Target, precorrin-2 dehydrogenase from Alteribacillus (possibly a single domain of it): MFNFPLFLDVTDKKVVIAGGGNVALRKARKLTAAAANVIVVAPHIVSPLYEMYKEGTIDWMEGKLDPEHIRDAFLTVSASGSSEAQHIISQTVRPDQLVNGADQPAIGNVAFPASVEEEEIHIAISTKGKDPSRAKVLREELEEWLKERQTKDRHE

Starting minibinder: HHPGMSKEEKEKFKIKMEDMFDEYMEEFLQQHGNVSPEVFQQLDENFDKQLDMVMKMLEKMNQQ

Computed backbone of the complex, before any changes:
Amino acid sequence: MFNFPLFLDVTDKKVVIAGGGNVALRKARKLTAAAANVIVVAPHIVSPLYEMYKEGTIDWMEGKLDPEHIRDAFLTVSASGSSEAQHIISQTVRPDQLVNGADQPAIGNVAFPASVEEEEIHIAISTKGKDPSRAKVLREELEEWLKERQTKDRHE
Amino acid sequence: HHPGMSKEEKEKFKIKMEDMFDEYMEEFLQQHGNVSPEVFQQLDENFDKQLDMVMKMLEKMNQQ
């Protein structure tokens, strides 16, 4: 289960997010910040996602998930909580496609770990699903440690 | 030092809380495997409500 860490370059890659709620919104923000080509598929989307769509930051395909939406996706994010959408993803994706099961890890092969990002450093932390609270605490401690080191390096 | 937060600081705080929740949920779901659509939606809605309440409290602190 998610036992091999990688850093992926998603620049200009097609990423499909199945879902239009707050989970989908937060994934869309992270992925667009990484310069992915994000397409949200959902019958309805929350207002901040709609604003992103109006601005051209994401595409929105209004409606239910269809196999054609994801057949050529670099990454598919399952974020609706819908068993029907999860089933479509599981039946459609090829073994070489990336799937983040944000709403059901069992259908996916990648995860978004706890992470700390500085201008030149990206750190990812995972307890391999064994201790979510510890992963969260470690992320916070590391974030504080990095701030302290930067302060010392600059002579405060 | 001033207890109030700027608009930009409140937005950064909100994003940080959302990130922490999402990271926690991804680890939690890995451990627990099968969460029904109903439970998934309830957990996300509960977080959203709690965060909104915190953000409103922060806004009141800025109103002198």
């Amino acid at each position: 289960m998610f036992n091999f860490p990688l850093f992926l370059d998603v620049t200009d890659k097609k990423v499909v997010i199945a879902g239009g709620g707050n989970v989908a919104l937060r994934k869309a923000r992270k992925l667009t910040a990484a310069a992915a080509n994000v397409i949200v598929v959902a019958p309805h989307i929350v207002s901040p996602l709609y604003e992103m769509y109006k601005e051209g930051t994401i595409d929105w395909m209004e409606g239910k998930l269809d196999p054609e939406h994801i057949r050529d996706a670099f990454l598919t994010v399952s974020a609706s909580g819908s068993s029907e959408a999860q089933h479509i993803i599981s039946q459609t994706v090829r073994p070489d496609q990336l799937v983040n099961g944000a709403d059901q890890p069992a259908i996916g092969n990648v995860a978004f770990p706890a992470s700390v990002e500085e201008e030149e450093i990206h750190i990812a932390i995972s307890t391999k699903g064994k201790d979510p609270s510890r992963a969260k605490v470690l992320r916070e401690e590391l974030e504080e440690w990095l701030k302290e080191r930067q302060t010392k390096d600059r002579h405060e | 030092h001033h207890p109030g937060m700027s608009k930009e600081e409140k937005e950064k705080f909100k994003i940080k809380m959302e990130d922490m929740f999402d990271e926690y949920m991804e680890e939690f779901l890995q451990q627990h495997g099968n969460v029904s659509p109903e439970v998934f939606q309830q957990l996300d809605e509960n977080f959203d409500k709690q965060l909104d309440m915190v953000m409103k409290m922060l806004e009141k602190m800025n109103q002198q």

All structures and outcomes here are computed predictions, and none comes from an assay.

## Mutant 1: E23W

With the starting design as the reference, E23W leaves predicted binding about the same. In the binder's first helix, E23 forms a salt bridge with target R139 and a hydrogen bond to the S115 backbone. Tryptophan cannot keep that charge pair, but the mutant has no reliable pose to show what might compensate. The swap is not kept.

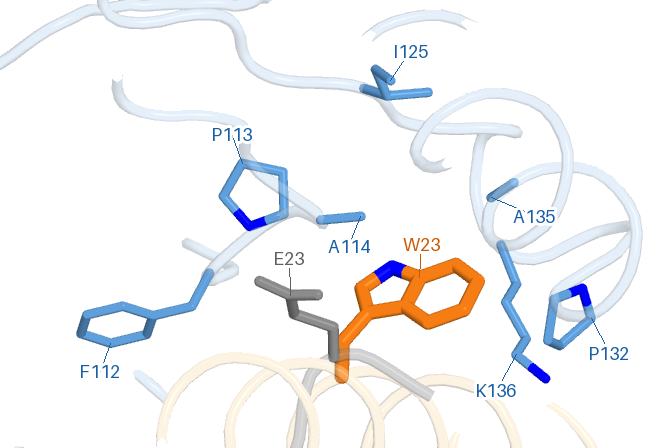
E23W near target F112, P113 and K136, with the old side chain gray, the new one orange and target residues blue. In every panel, a dashed line is a polar contact in that particular model; some don't hold up in repeat predictions, and the text doesn't count them.

## Mutant 2: F40K

F40K is predicted to weaken binding. From the second helix, binder F40 rests against target V23, S80, G81 and D103. The mutant's placement is uncertain, but a flexible, charged lysine plausibly covers this patch less well than a flat ring.

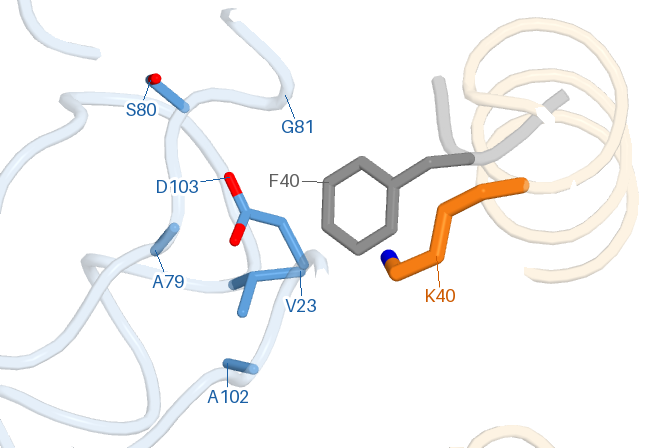
F40K with target V23, S80, G81 and D103.

## Mutant 3: E27M and L29E

Together, E27M and L29E weaken predicted binding. Binder E27 hydrogen-bonds to target T127, while binder L29 lies against target D103 and P105. Methionine gives up the polar tip, and the new glutamate could repel D103. Without a dependable pose or separate swaps, neither can be blamed.

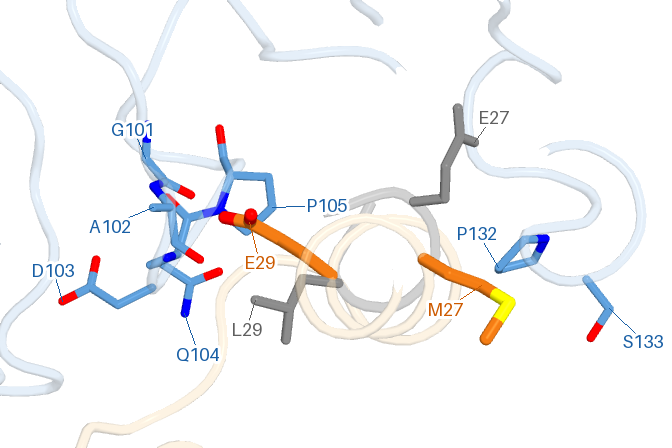
E27M and L29E laid onto the reference pose, near target D103, P105 and P132.

## Mutant 4: E18W and E26K

Weaker binding is predicted for E18W with E26K. Both binder glutamates form salt bridges in the reference, E18 with target R29 and E26 with target K27. E26 also hydrogen-bonds to target N100 and the F112 backbone. The mutant's pose is unresolved, though removing both acids and bringing lysine near K27 could explain the loss.

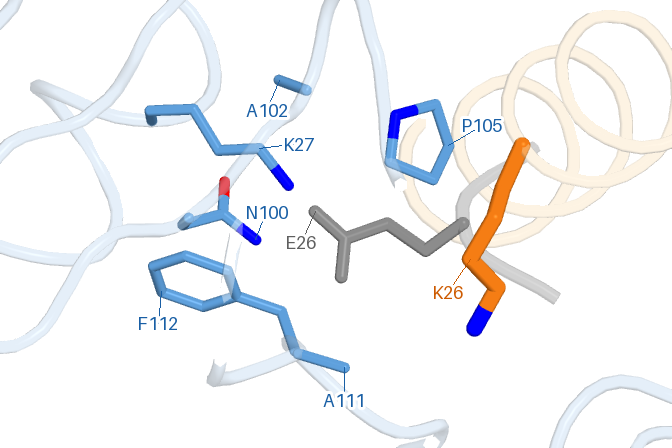
E26K with target K27, N100 and F112.

## Mutant 5: M20E and P37N

M20E with P37N is predicted to strengthen binding, and this mutant becomes the reference. Binder M20 lies against target K136 and E140, whereas glutamate forms salt bridges with K136 and R139, despite the like charge of nearby E140.

In the second helix, binder P37 simply rests on target G81. Asparagine keeps that contact and adds hydrogen bonds to the G81 backbone, S83 and Q86. Either swap could supply the gain, which comes even though binder N34 loses its hydrogen bond to target Q104.

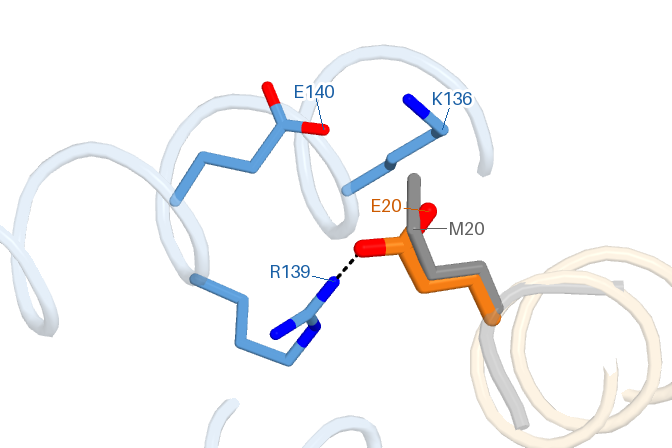
M20E with target K136, R139 and E140.

## Mutant 6: E26I

On its own, E26I is predicted to weaken binding. Isoleucine cannot reproduce the glutamate's salt bridge to target K27 or its hydrogen bonds. No trustworthy pose emerges, but this short, branched side chain may offer too little contact in exchange.

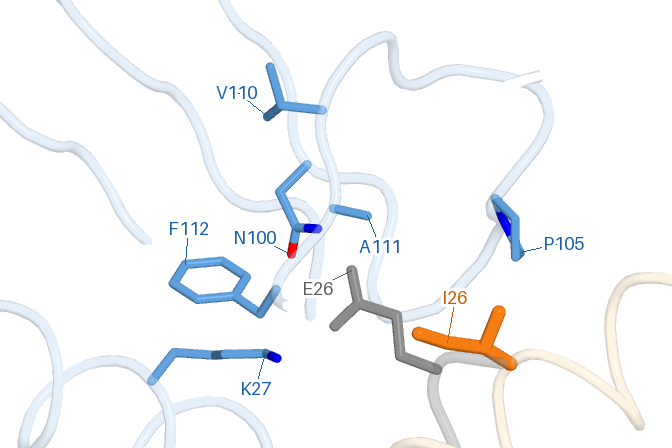
E26I with target K27, N100, A111 and F112.

## Mutant 7: D44N

Predicted binding strengthens with D44N, which joins the reference. In the second helix, binder D44 touches target V23 and forms a salt bridge with target R26. Asparagine keeps only the V23 contact, while binder E27 newly rests against target T127. The contacts do not readily explain the gain, although a neutral amide may be easier to bury beside valine.

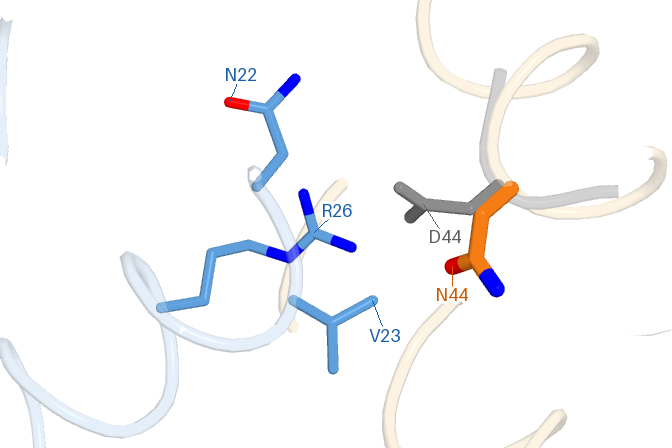
D44N with target N22, V23 and R26.

## Mutant 8: E23Q and D48H

The pair E23Q and D48H is predicted to weaken binding sharply. Binder Q23 still touches target A114 but loses the salt bridge to R139 and the hydrogen bond to S115. Binder H48 keeps the hydrogen bond to target N22 but not the salt bridge that D48 makes with R26 in this reference. The lost charge pairs may be responsible, though the neutral result for E23W cautions against blaming position 23 alone.

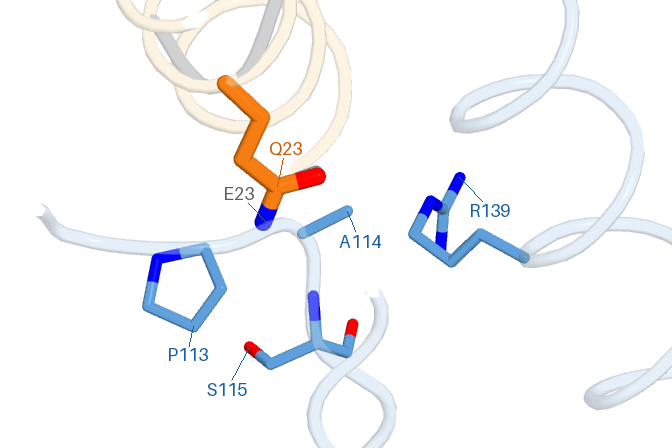
E23Q with target A114, S115 and R139.

## Mutant 9: D19I and F47Q

A large drop in predicted binding follows D19I with F47Q. Binder D19 pairs with target K30, a salt bridge that isoleucine cannot make. Binder F47 only grazes target R26, so its ring may matter more for holding the binder's helices together. The mutant cannot be placed reliably, and the two effects remain entangled.

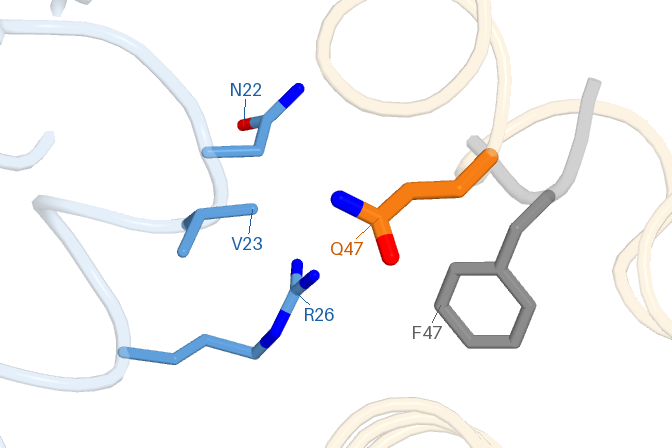
F47Q with target N22, V23 and R26.

## Mutant 10: F21D and L29Y

F21D plus L29Y is predicted to bind much more weakly. Binder F21 has little contact with target R26, and a charge here might disrupt the binder's own core. Tyrosine might also crowd target D103 and P105, where binder L29 sits. With no settled pose, both explanations are tentative.

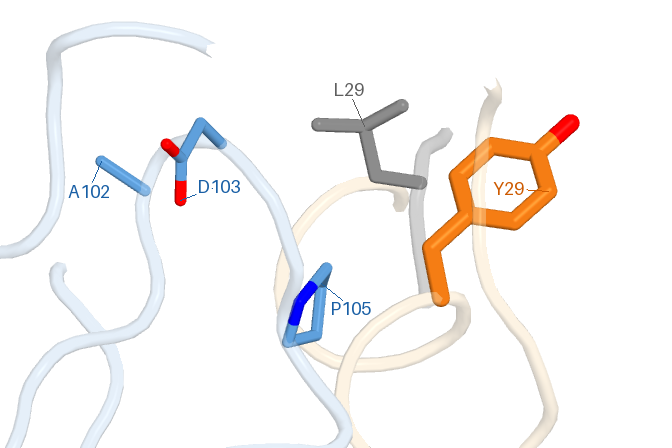
L29Y laid onto the reference pose, beside target A102, D103 and P105.

## Mutant 11: F21Y and F47Y

Predicted binding is essentially unchanged by F21Y with F47Y, and the reference stays. Binder Y21 brushes target R26 as phenylalanine does, while Y47 has no consistent target contact. This tolerance fits the idea that the rings mainly support the binder's fold.

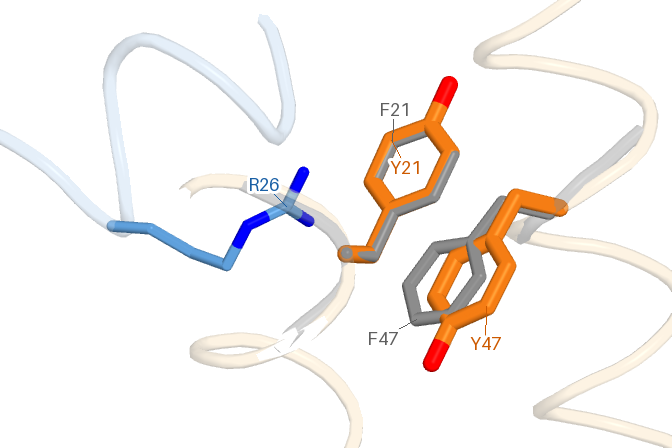
F21Y and F47Y with target R26.

## Mutant 12: E26F and F40Y

Combining E26F with F40Y is predicted to strengthen binding, and both enter the reference. Binder F26 trades the glutamate's salt bridge and hydrogen bonds for contact with target F2, G101, A102, P105 and A111. A broad ring may span this largely nonpolar surface in a way isoleucine cannot.

Binder Y40 rests on target G81 and D103, just as F40 does. Elsewhere, binder E23 and E27 lose hydrogen bonds to the target. The contact changes point toward F26, but neither swap is tested alone.

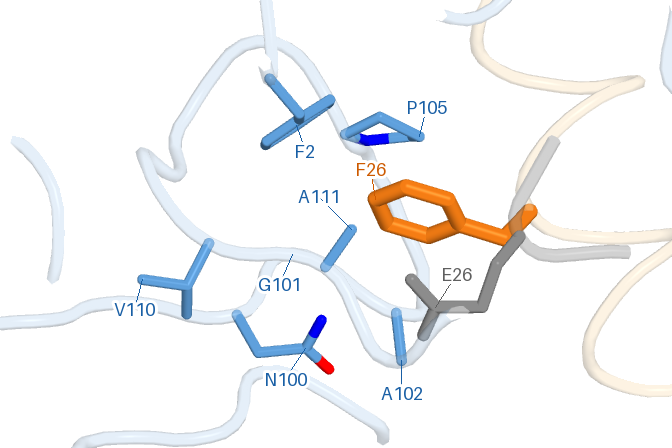
E26F with target F2, G101, A102, P105 and A111.

## Mutant 13: Q30F and Q41N

Q30F with Q41N makes little difference to predicted binding, and neither is retained. Binder F30 keeps the glutamine's contacts with target F2 and P105 and reaches M1 and G129. Binder N41 hydrogen-bonds to the backbone of target G81, where Q41 uses S80. The wider contact brings no evident net benefit.

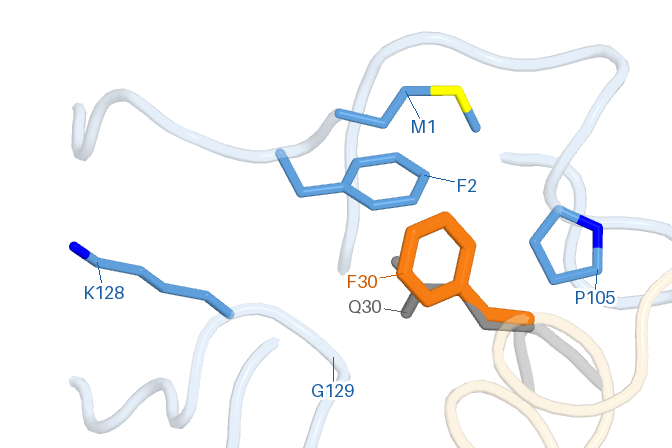
Q30F with target M1, F2, P105 and G129.

## Mutant 14: Y40F and F47Y

Y40F with F47Y is predicted to weaken binding greatly. Binder F40 still lies against target G81 and D103, and Y47 loses a marginal contact with target R26, so the contacts do not account for the drop. Since F47Y is tolerated in mutant 11, suspicion falls on the missing Y40 hydroxyl. However, that mutant has a different background and also carries F21Y.

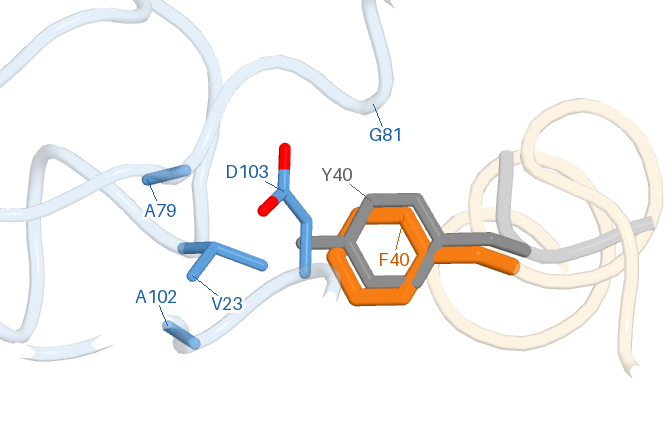
Y40F with target V23, G81 and D103.

## Mutant 15: D48W

Much weaker binding is predicted for D48W alone. In the second helix, binder D48 hydrogen-bonds to target N22, whereas tryptophan merely touches it. Histidine keeps that bond in mutant 8, which also fares badly, so the small size or negative charge of aspartate may matter too.

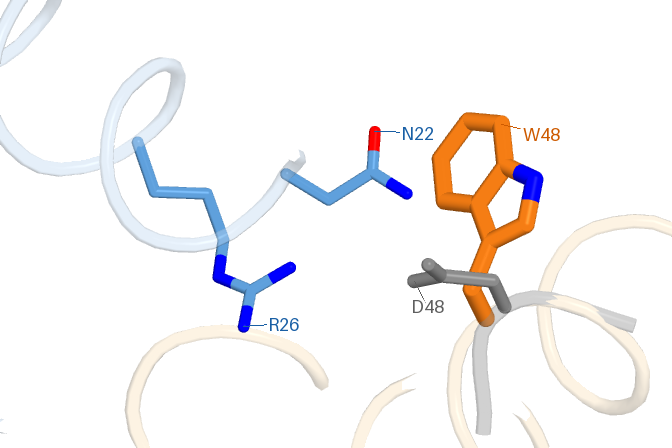
D48W with target N22 and R26.

## Mutant 16: K7P and Q41N

With K7P and Q41N, predicted binding stays about level, and the reference stands. Binder position 7 makes no lasting target contact as lysine or proline. Binder N41 again shifts the backbone hydrogen bond from target S80 to G81, suggesting that either amide serves.

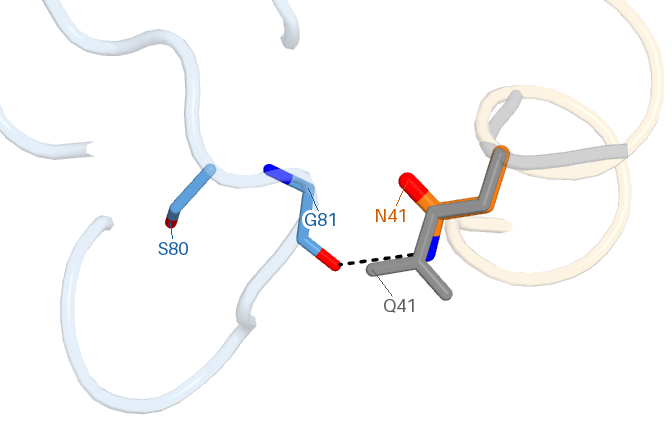
Q41N with target S80 and G81.

## What the predictions favor

The best design is mutant 12, carrying M20E, E26F, P37N, F40Y and D44N. It has a confidently modelled interface and is predicted to bind much more strongly than the starting design.

Final sequence: HHPGMSKEEKEKFKIKMEDEFDEYMFEFLQQHGNVSNEVYQQLNENFDKQLDMVMKMLEKMNQQ

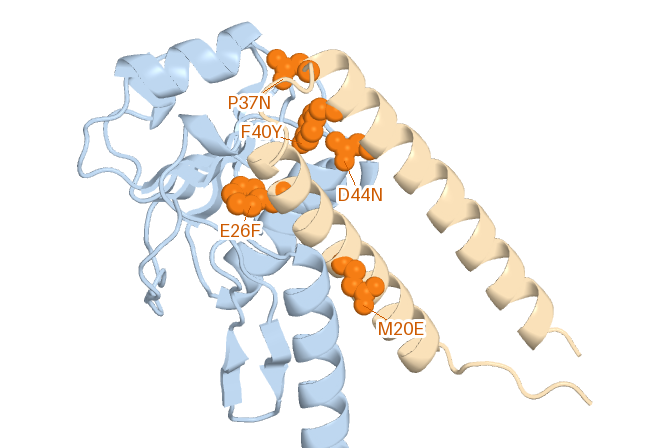
The final complex, with the target pale blue, the binder pale orange and side chains that differ from the start as orange spheres.

On the binder's first helix, the predictions favor acids facing the target's basic residues: D19 to K30, D22 to R26, and E20 and E23 to R139. Farther along, they favor phenylalanine at binder position 26 against target F2, A102, P105 and A111, with binder L29 and Q30 also covering P105.

On the second helix, they favor binder N37 for hydrogen bonds to target S83 and Q86, and an aromatic ring at 40, probably tyrosine, over target G81 and D103. Binder position 41 accepts either amide, 44 does better with asparagine than aspartate, and 48 is best left as aspartate beside target N22.

The single swaps to avoid in the binder are lysine at 40, isoleucine at 26 and tryptophan at 48. Paired swaps also argue, less directly, against lysine at 26, removing the acids at 19 and 27, replacing L29 with glutamate or tyrosine, and giving up the rings at 21 and 47.